# A minibinder against peptidoglycan-recognition protein LD

The starting design is a 65-residue minibinder that rests its strands and loops against peptidoglycan-recognition protein LD, isoform X4, from Sophophora fruit flies.

Target sequence: MDSNQSAVIAAQLPGLGYRLSLIEHDIWSDMDLHGQGSRLLDPFAVVSVYFTHTSSAACSDDCLELLHRLQQKHRLEELPYNFLITGDCQAFEARGWQYESHFAELPQATSLVVAFVGDFSQRPPSDCQLATAQALLLESLKRRRLHPEYNLFVVGNAEAVQQELQLWPRYGGRRRRKRREVE

Starting design: MRRVIRYTKEEIYELIEELKREGKEEQAERLREFVEKGKSSLNLGEGIAVIMKKKKPIYVVIKED

Here is the predicted structure of the unmutated complex.
């Protein structure tokens, strides 16, 4: 079982040996999701990952201070993303694998939303931010919180993120926007 | 292996001295600066992250082996 699953994961993210720096929600955030968020109940229903950016200032150190400022602007509710990737290449769990994003334009029950912290409309995220994103995808697959045949998308005004991710194995536009009749 | 360890400020200074004894002087100096400047998060590299929780100052050190 695990050997076949591991081979599929390796083929999707070849050469990935980057060590994920994951900061779990309860370590950094005082926001309570149990009474506020809709749960992601079926991990096999999560078939897409949407990357975006916060369109905010970037950080190179003390990134948690920046995240708290973003929470203040978000009316002191938890940030709408499932995860954020900061400029010092840490993955901060906001709504995580257990709760839907609060990103209303997206299919919340079937997706994860991951934001690079910063403004990446014209400059790409750093190589270590991109490596951290790949490590987060691998971890999501390893935890069985992401379907192994998932598709990647980029949303928002994040053109430089799209330019990097369009080269990734699972980048694809096979996302169904609307229900359609069976052929 | 992922470990999460909670340190008091006194204990984090002991960790700084341990890093120096292990020859990890750059990491030790970065951690010392982090503590002295009162910052909230640090990616120390080599699988180590530090979060300082301001309400009750406690340092959460996250190690990936």
């Amino acid at each position: 079982m695990d050997s076949n699953q591991s081979a599929v994961i390796a083929a999707q993210l070849p050469g990935l040996g980057y060590r994920l720096s994951l900061i779990e929600h309860d370590i950094w955030s005082d926001m309570d999701l149990h009474g506020q968020g809709s749960r992601l109940l079926d991990p096999f229903a999560v078939v897409s990952v949407y990357f975006t950016h916060t369109s905010s200032a970037a950080c190179s150190d003390d990134c948690l201070e920046l995240l708290h400022r973003l929470q203040q602007k978000h009316r002191l509710e938890e940030l709408p993303y499932n995860f954020l990737i900061t400029g010092d290449c840490q993955a901060f769990e906001a709504r995580g694998w257990q709760y839907e994003s609060h990103f209303a334009e997206l299919p919340q029950a079937t997706s994860l939303v991951v934001a690079f912290v910063g403004d990446f409309s014209q400059r790409p995220p750093s190589d270590c931010q991109l490596a951290t994103a790949q490590a987060l995808l691998l971890e999501s697959l390893k935890r069985r919180r992401l379907h192994p045949e998932y598709n990647l998308f980029v949303v928002g005004n994040a053109e430089a993120v799209q330019q990097e991710l369009q080269l990734w194995p699972r980048y694809g536009g096979r996302r169904r926007r609307k229900r359609r009749e069976v052929e | 292996m992922r470990r999460v360890i909670r340190y008091t400020k006194e204990e984090i200074y002991e960790l700084i001295e341990e890093l120096k004894r292990e020859g990890k002087e750059e990491q030790a100096e970065r951690l010392r600066e982090f503590v002295e400047k009162g910052k909230s998060s640090l990616n120390l590299g080599e699988g180590i992250a530090v979060i300082m929780k301001k309400k009750k100052p406690i340092y959460v050190v996250i190690k990936e082996d």

Every structure and outcome here is an in silico prediction, with binding judged from a modelled interface rather than measured.

On the binder's third strand, Ile51 nestles against a hydrophobic patch formed by target Ile23, Ile27, Leu64 and Phe92. From the fourth strand, Val60 and Ile62 meet target Ile27, and Ile62 also reaches target Ile23. The second strand is a polar partner: Ser41 hydrogen-bonds to the target backbone at Cys63 and Leu64, and Asn43 does so at Asp88. Binder Arg2, Lys39 and Lys54 form salt bridges with target Glu24, Asp61 and Glu65, respectively.

Each mutant is made from, and compared with, the best design so far, called the template.

1. Isoleucine in place of Asn43 scores far below the template. The asparagine hydrogen-bonds to the backbone of target Asp88 and lies against Asp88 and Gln90. Isoleucine has a branched hydrocarbon side chain that cannot make such a bond, which may be the cause. No reliable pose emerges for the mutant, so its own contacts are unknown.

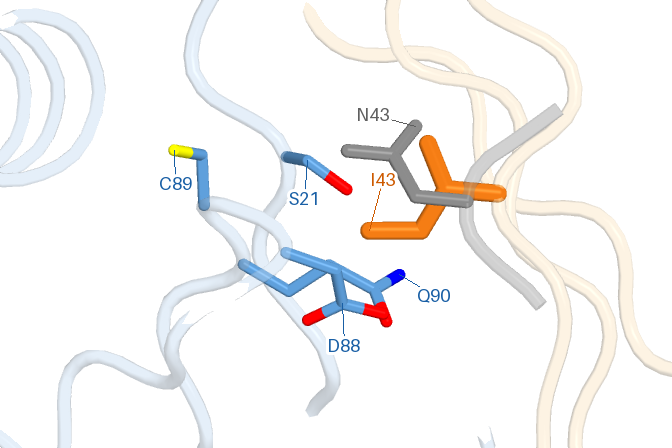
Isoleucine (orange) in place of Asn43 (gray), overlaid on the template's pose, with target Ser21, Asp88, Cys89 and Gln90 in blue. Dashes in these pictures mark polar contacts in a single prediction; the discussion ignores those that don't recur across predictions.

2. Arginine in place of Lys53 is predicted to be beneficial. On the third strand, the lysine hydrogen-bonds to the backbone of target Asp26. Arginine keeps that bond, adds another to the backbone of target Ile27, leans on Trp28 and forms a salt bridge with Asp30. Its broad guanidinium group carries the same charge with more hydrogen-bond donors, which probably lets it serve backbone carbonyls and a carboxylate together. This mutant becomes the template.

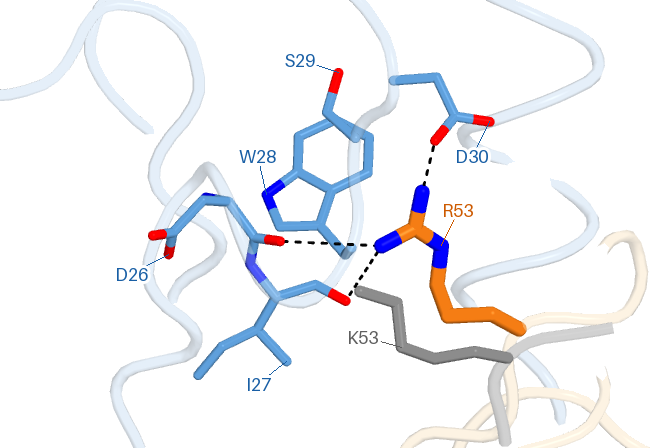
Arginine in place of Lys53, beside target Asp26, Ile27, Trp28 and Asp30.

3. With lysine in place of Asn43, the mutant is a poorer predicted binder. The lysine hydrogen-bonds to target Tyr18 and the backbone of Cys89, and it both touches Gln90 and bonds to it through its own main chain. The contacts with target Asp88 disappear, however, and the new partners apparently do not make up for them.

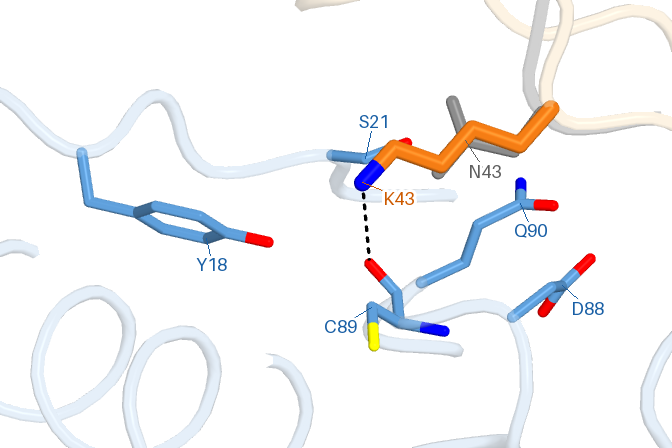
Lysine in place of Asn43, with target Tyr18, Asp88, Cys89 and Gln90.

4. Arginine in place of Lys39, together with isoleucine in place of Asn43, is predicted to be strongly deleterious. In the template, Lys39 reaches from a loop to pair with target Asp61 and rest on Asp62. The mutant cannot be placed on the target with confidence. Since the isoleucine alone has the same effect in mutant 1, the result says little about arginine at position 39.

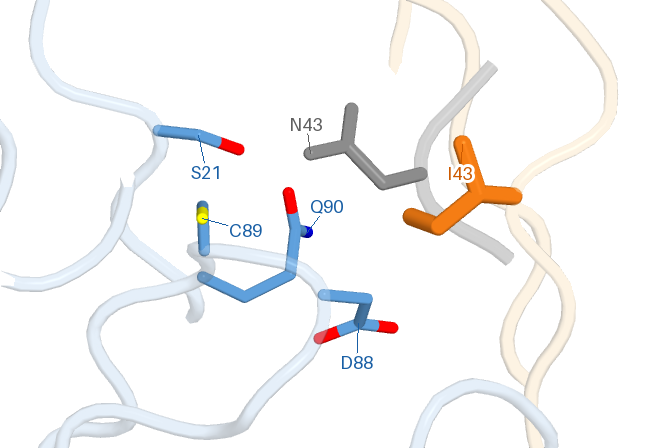
Isoleucine in place of Asn43 in the double mutant, with target Ser21, Asp88, Cys89 and Gln90.

5. Tryptophan in place of Ile62 gives a much poorer predicted binder. The isoleucine sits against target Ile23 and Ile27, whereas the tryptophan finds no lasting contact. The binder shifts, and its Lys39, Ser40 and Ser41 all lose contacts with target Asp62. The indole ring is plausibly too bulky for this part of the hydrophobic patch, so that a local misfit disturbs other parts of the interface.

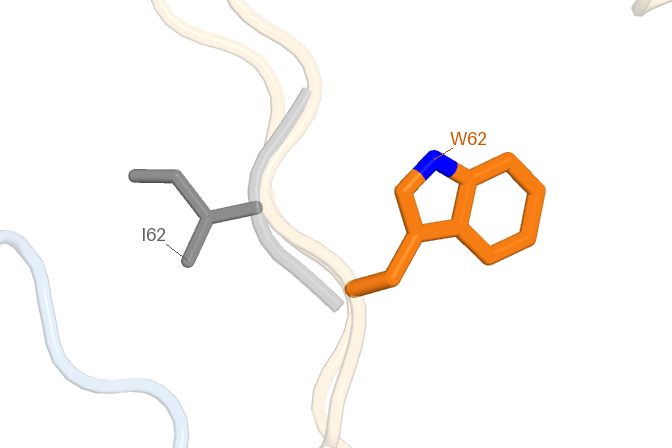
Tryptophan in place of Ile62, with the template overlaid on the mutant's pose and no target residue near enough to draw.

6. Threonine in place of Asn43 scores well below the template, by a large margin. It hydrogen-bonds to target Asp88 and Gln90, but lacks the asparagine's bond to the Asp88 backbone. The pose moves: binder Lys55 now touches target Asp30, while binder Arg2 no longer lies against target Glu24 and binder Glu46 loses its main-chain bond to target Arg19. Polarity alone seems insufficient at position 43, where the reach and shape of the amide probably matter too.

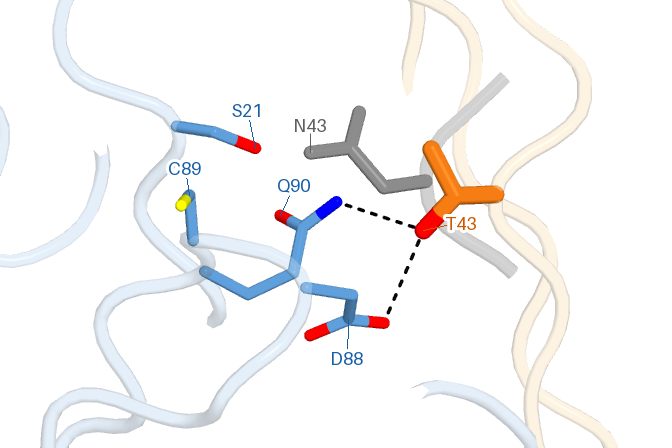
Threonine in place of Asn43, near target Ser21, Asp88, Cys89 and Gln90.

7. Lysine in place of Arg2, with tyrosine in place of Ile51, is predicted to be highly deleterious. In the template, Arg2 on the first strand engages target Glu24 and the backbone of Leu22, while Ile51 occupies the hydrophobic patch. The mutant has no dependable pose. A large ring with a polar tip could well crowd that patch, but neither edit is tested alone.

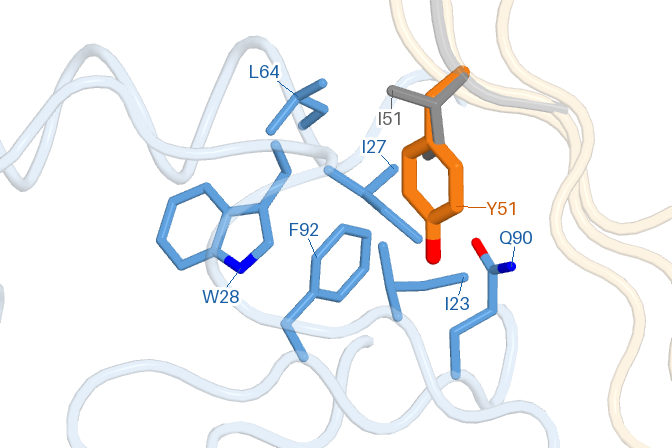
Tyrosine in place of Ile51, overlaid on the template's pose, among target Ile23, Ile27, Leu64 and Phe92.

8. The mutant with aspartate in place of both Lys39 and Asn43 is a far poorer predicted binder. Its position on the target is uncertain, so only the old contacts offer a clue. The replaced residues face target Asp61 and Asp88, respectively, and each edit would bring a negative charge toward an acidic loop. Repulsion is a reasonable explanation, though the share of each edit is unknown.

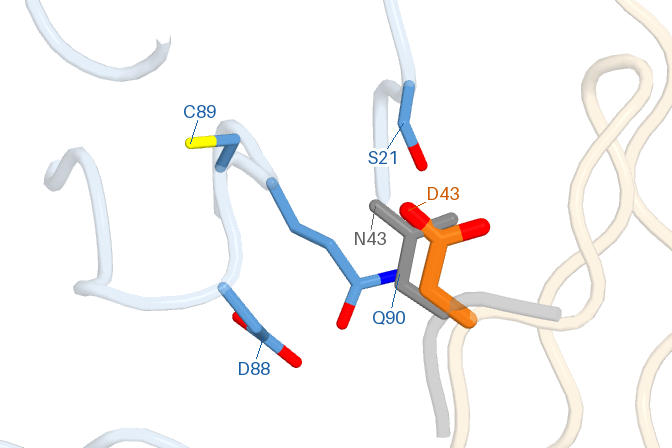
Aspartate in place of Asn43, overlaid on the template's pose, with target Ser21, Asp88, Cys89 and Gln90.

9. Histidine in place of Lys39 scores below the template. The ring rests against target Asp61 and Asp62, but the salt bridge to Asp61 is gone, as expected of a shorter and mostly uncharged side chain. Binder Ser41 also loses contacts with target Asp62, Cys63 and Leu64, although binder Asn43 gains a bond to the backbone of target Cys89. A positive charge at position 39 may help hold the neighboring strand in place.

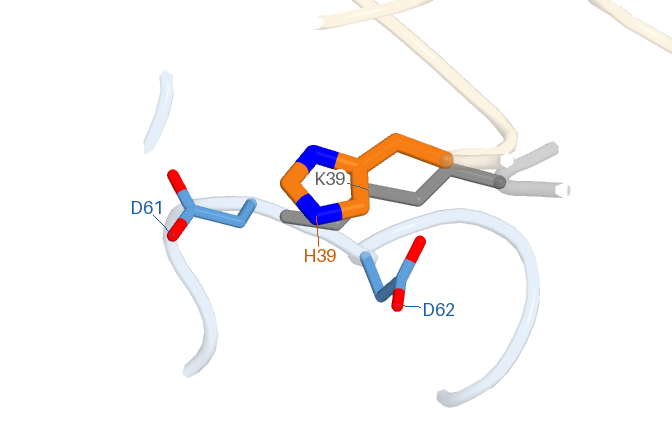
Histidine in place of Lys39, beside target Asp61 and Asp62.

10. Methionine in place of Ile12, combined with aspartate in place of Glu46, yields a better predicted binder. Position 12, in the first helix, makes no persistent target contact before or after. At loop position 46, aspartate keeps the same main-chain hydrogen bond to target Arg19. Elsewhere, binder Arg2 and Ile62 lose their packing against target Glu24 and Ile23, respectively. The contacts do not explain the gain. Both edits pass into the template.

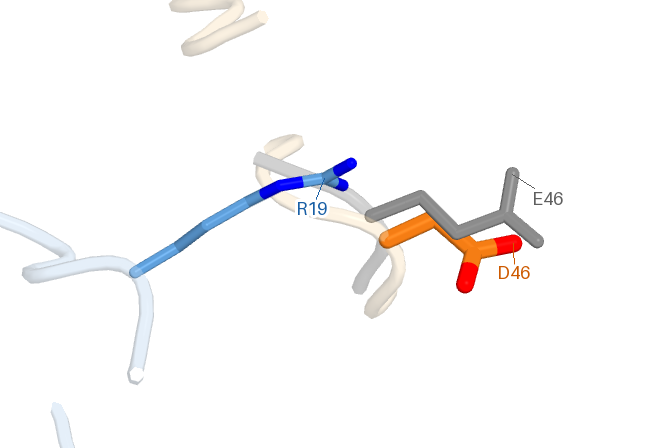
Aspartate in place of Glu46, with target Arg19.

11. Glutamate in place of Lys55, with leucine in place of Glu64, scores far below the template. Loop residue Lys55 forms a salt bridge with target Asp30 in the current template, and the glutamate holds no steady contact. On the fourth strand, the leucine settles against target Leu20 and bonds through its main chain to Arg19, residues that Glu64 only grazes. Some packing is gained elsewhere, but binder residues 39 to 41 lose contacts with target Asp62. That loss and the charge reversal near Asp30 may both contribute.

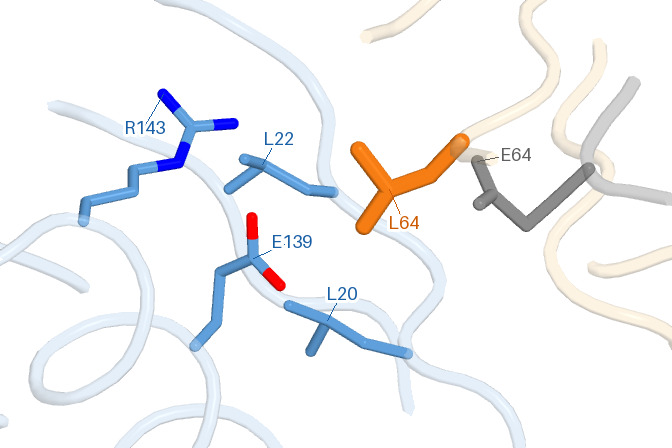
Leucine in place of binder Glu64, with target Leu20, Leu22, Glu139 and Arg143.

12. Histidine in place of Asn43 and glutamate in place of Ile62 are together predicted to be severely deleterious. The histidine bonds to the backbone of target Asp88 and Cys89 and also touches Ser21 and Gln90. The glutamate gives up the isoleucine's contact with target Ile27, from which binder Val60 also parts. Polar contacts are reshuffled, with gains at binder Ser40 and Asp65 and losses at Asp46 and Lys54. A charge beside the hydrophobic patch is a likely liability, but the histidine cannot be cleared.

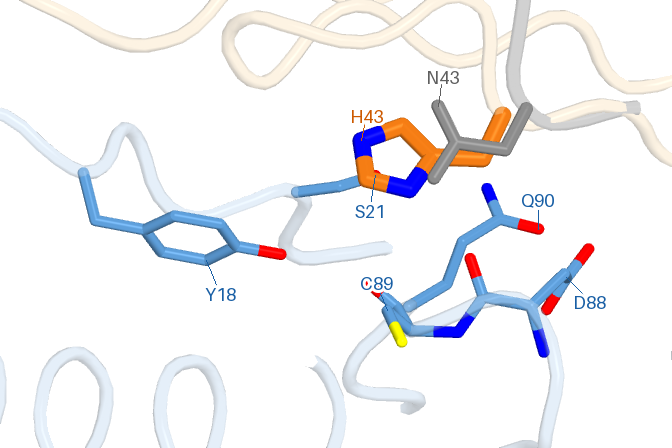
Histidine in place of Asn43, among target Ser21, Asp88, Cys89 and Gln90.

13. Lysine in place of Arg2, paired with isoleucine in place of Met52, makes a much poorer predicted binder. The lysine retains the bond to the backbone of target Leu22 and the salt bridge with Glu24, and third-strand position 52 still only brushes target Leu64. Binder Ser40 gains hydrogen bonds, while Ser41 loses contacts with target Asp62 and Leu64, and binder Arg53 loses its bond to target Asp26. Contacts at the edited positions do not account for so large a drop.

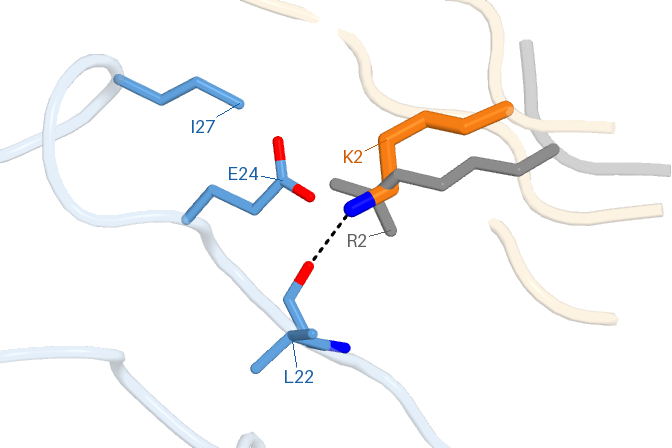
Lysine in place of Arg2, near target Leu22, Glu24 and Ile27.

14. With tyrosine in place of Leu42 and valine in place of Ala49, the mutant scores far below the template. The original residues, on the second and third strands, scarcely reach the target. The tyrosine now meets target Asp61 and the valine meets Gln90, but binder Asn43 loses its packing against Gln90, and binder Asp46 its bond to target Arg19. The added bulk may displace more useful contacts than it creates.

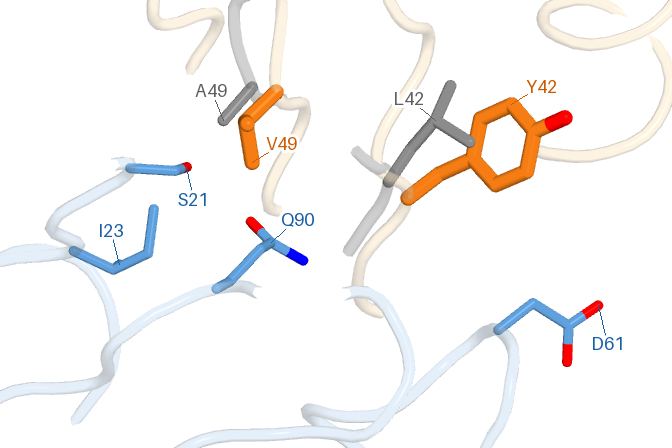
Valine in place of Ala49 and tyrosine in place of Leu42, with target Ser21, Ile23, Asp61 and Gln90.

15. Leucine in place of Ser40, with phenylalanine in place of Met52, scores above the template. In its loop, the leucine preserves the main-chain bond to target Asp62 and the contact with Leu64, and extends onto Glu65. The phenylalanine has no stable target contact, and the salt bridge from binder Lys54 to target Glu65 is lost. Broader packing against this target helix is a plausible benefit, although the phenylalanine could act within the binder's own fold. Both edits are kept.

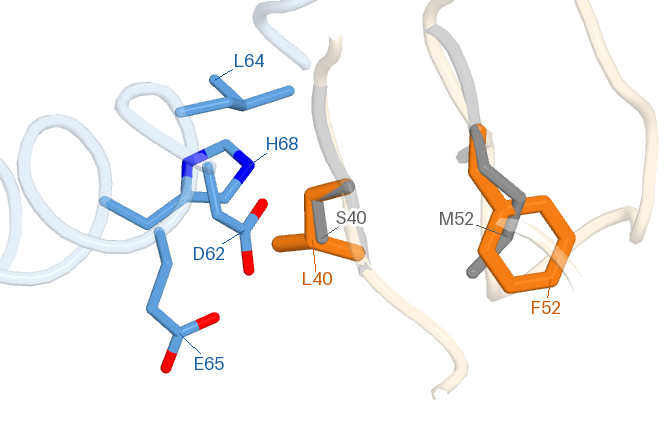
Leucine in place of Ser40 and phenylalanine in place of Met52, with target Asp62, Leu64, Glu65 and His68.

Mutant 15 is the best design overall and a far better predicted binder than the starting design. It carries Met12, Leu40, Asp46, Phe52 and Arg53, and its interface is modelled with confidence.

Final design: MRRVIRYTKEEMYELIEELKREGKEEQAERLREFVEKGKLSLNLGDGIAVIFRKKKPIYVVIKED

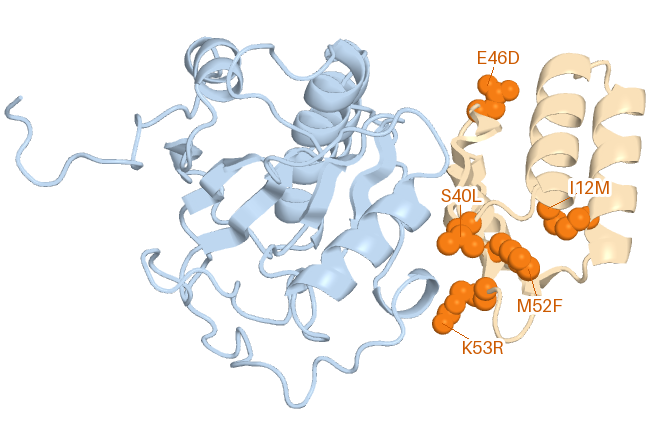
The final complex, with the target in pale blue, the binder in pale orange and the side chains that differ from the start as orange spheres.

The predictions favor a binder that covers the target's hydrophobic patch with aliphatic side chains, as Ile51, Val60 and Ile62 do, and that hydrogen-bonds to the target backbone through Ser41 and Asn43. They favor positive charges facing the acidic loops: binder Arg2 at target Glu24, Lys39 at Asp61 and Arg53 at Asp30. Arg53 is the only gain traced to a single edit, since Leu40 with Phe52, and Met12 with Asp46, are supported only as pairs.

The predictions disfavor every tested replacement of binder Asn43, as well as tryptophan at position 62 and histidine at 39. Paired edits suggest, less firmly, avoiding acidic residues at positions 39, 55 and 62, lysine at 2, and added bulk at 42, 49 and 51.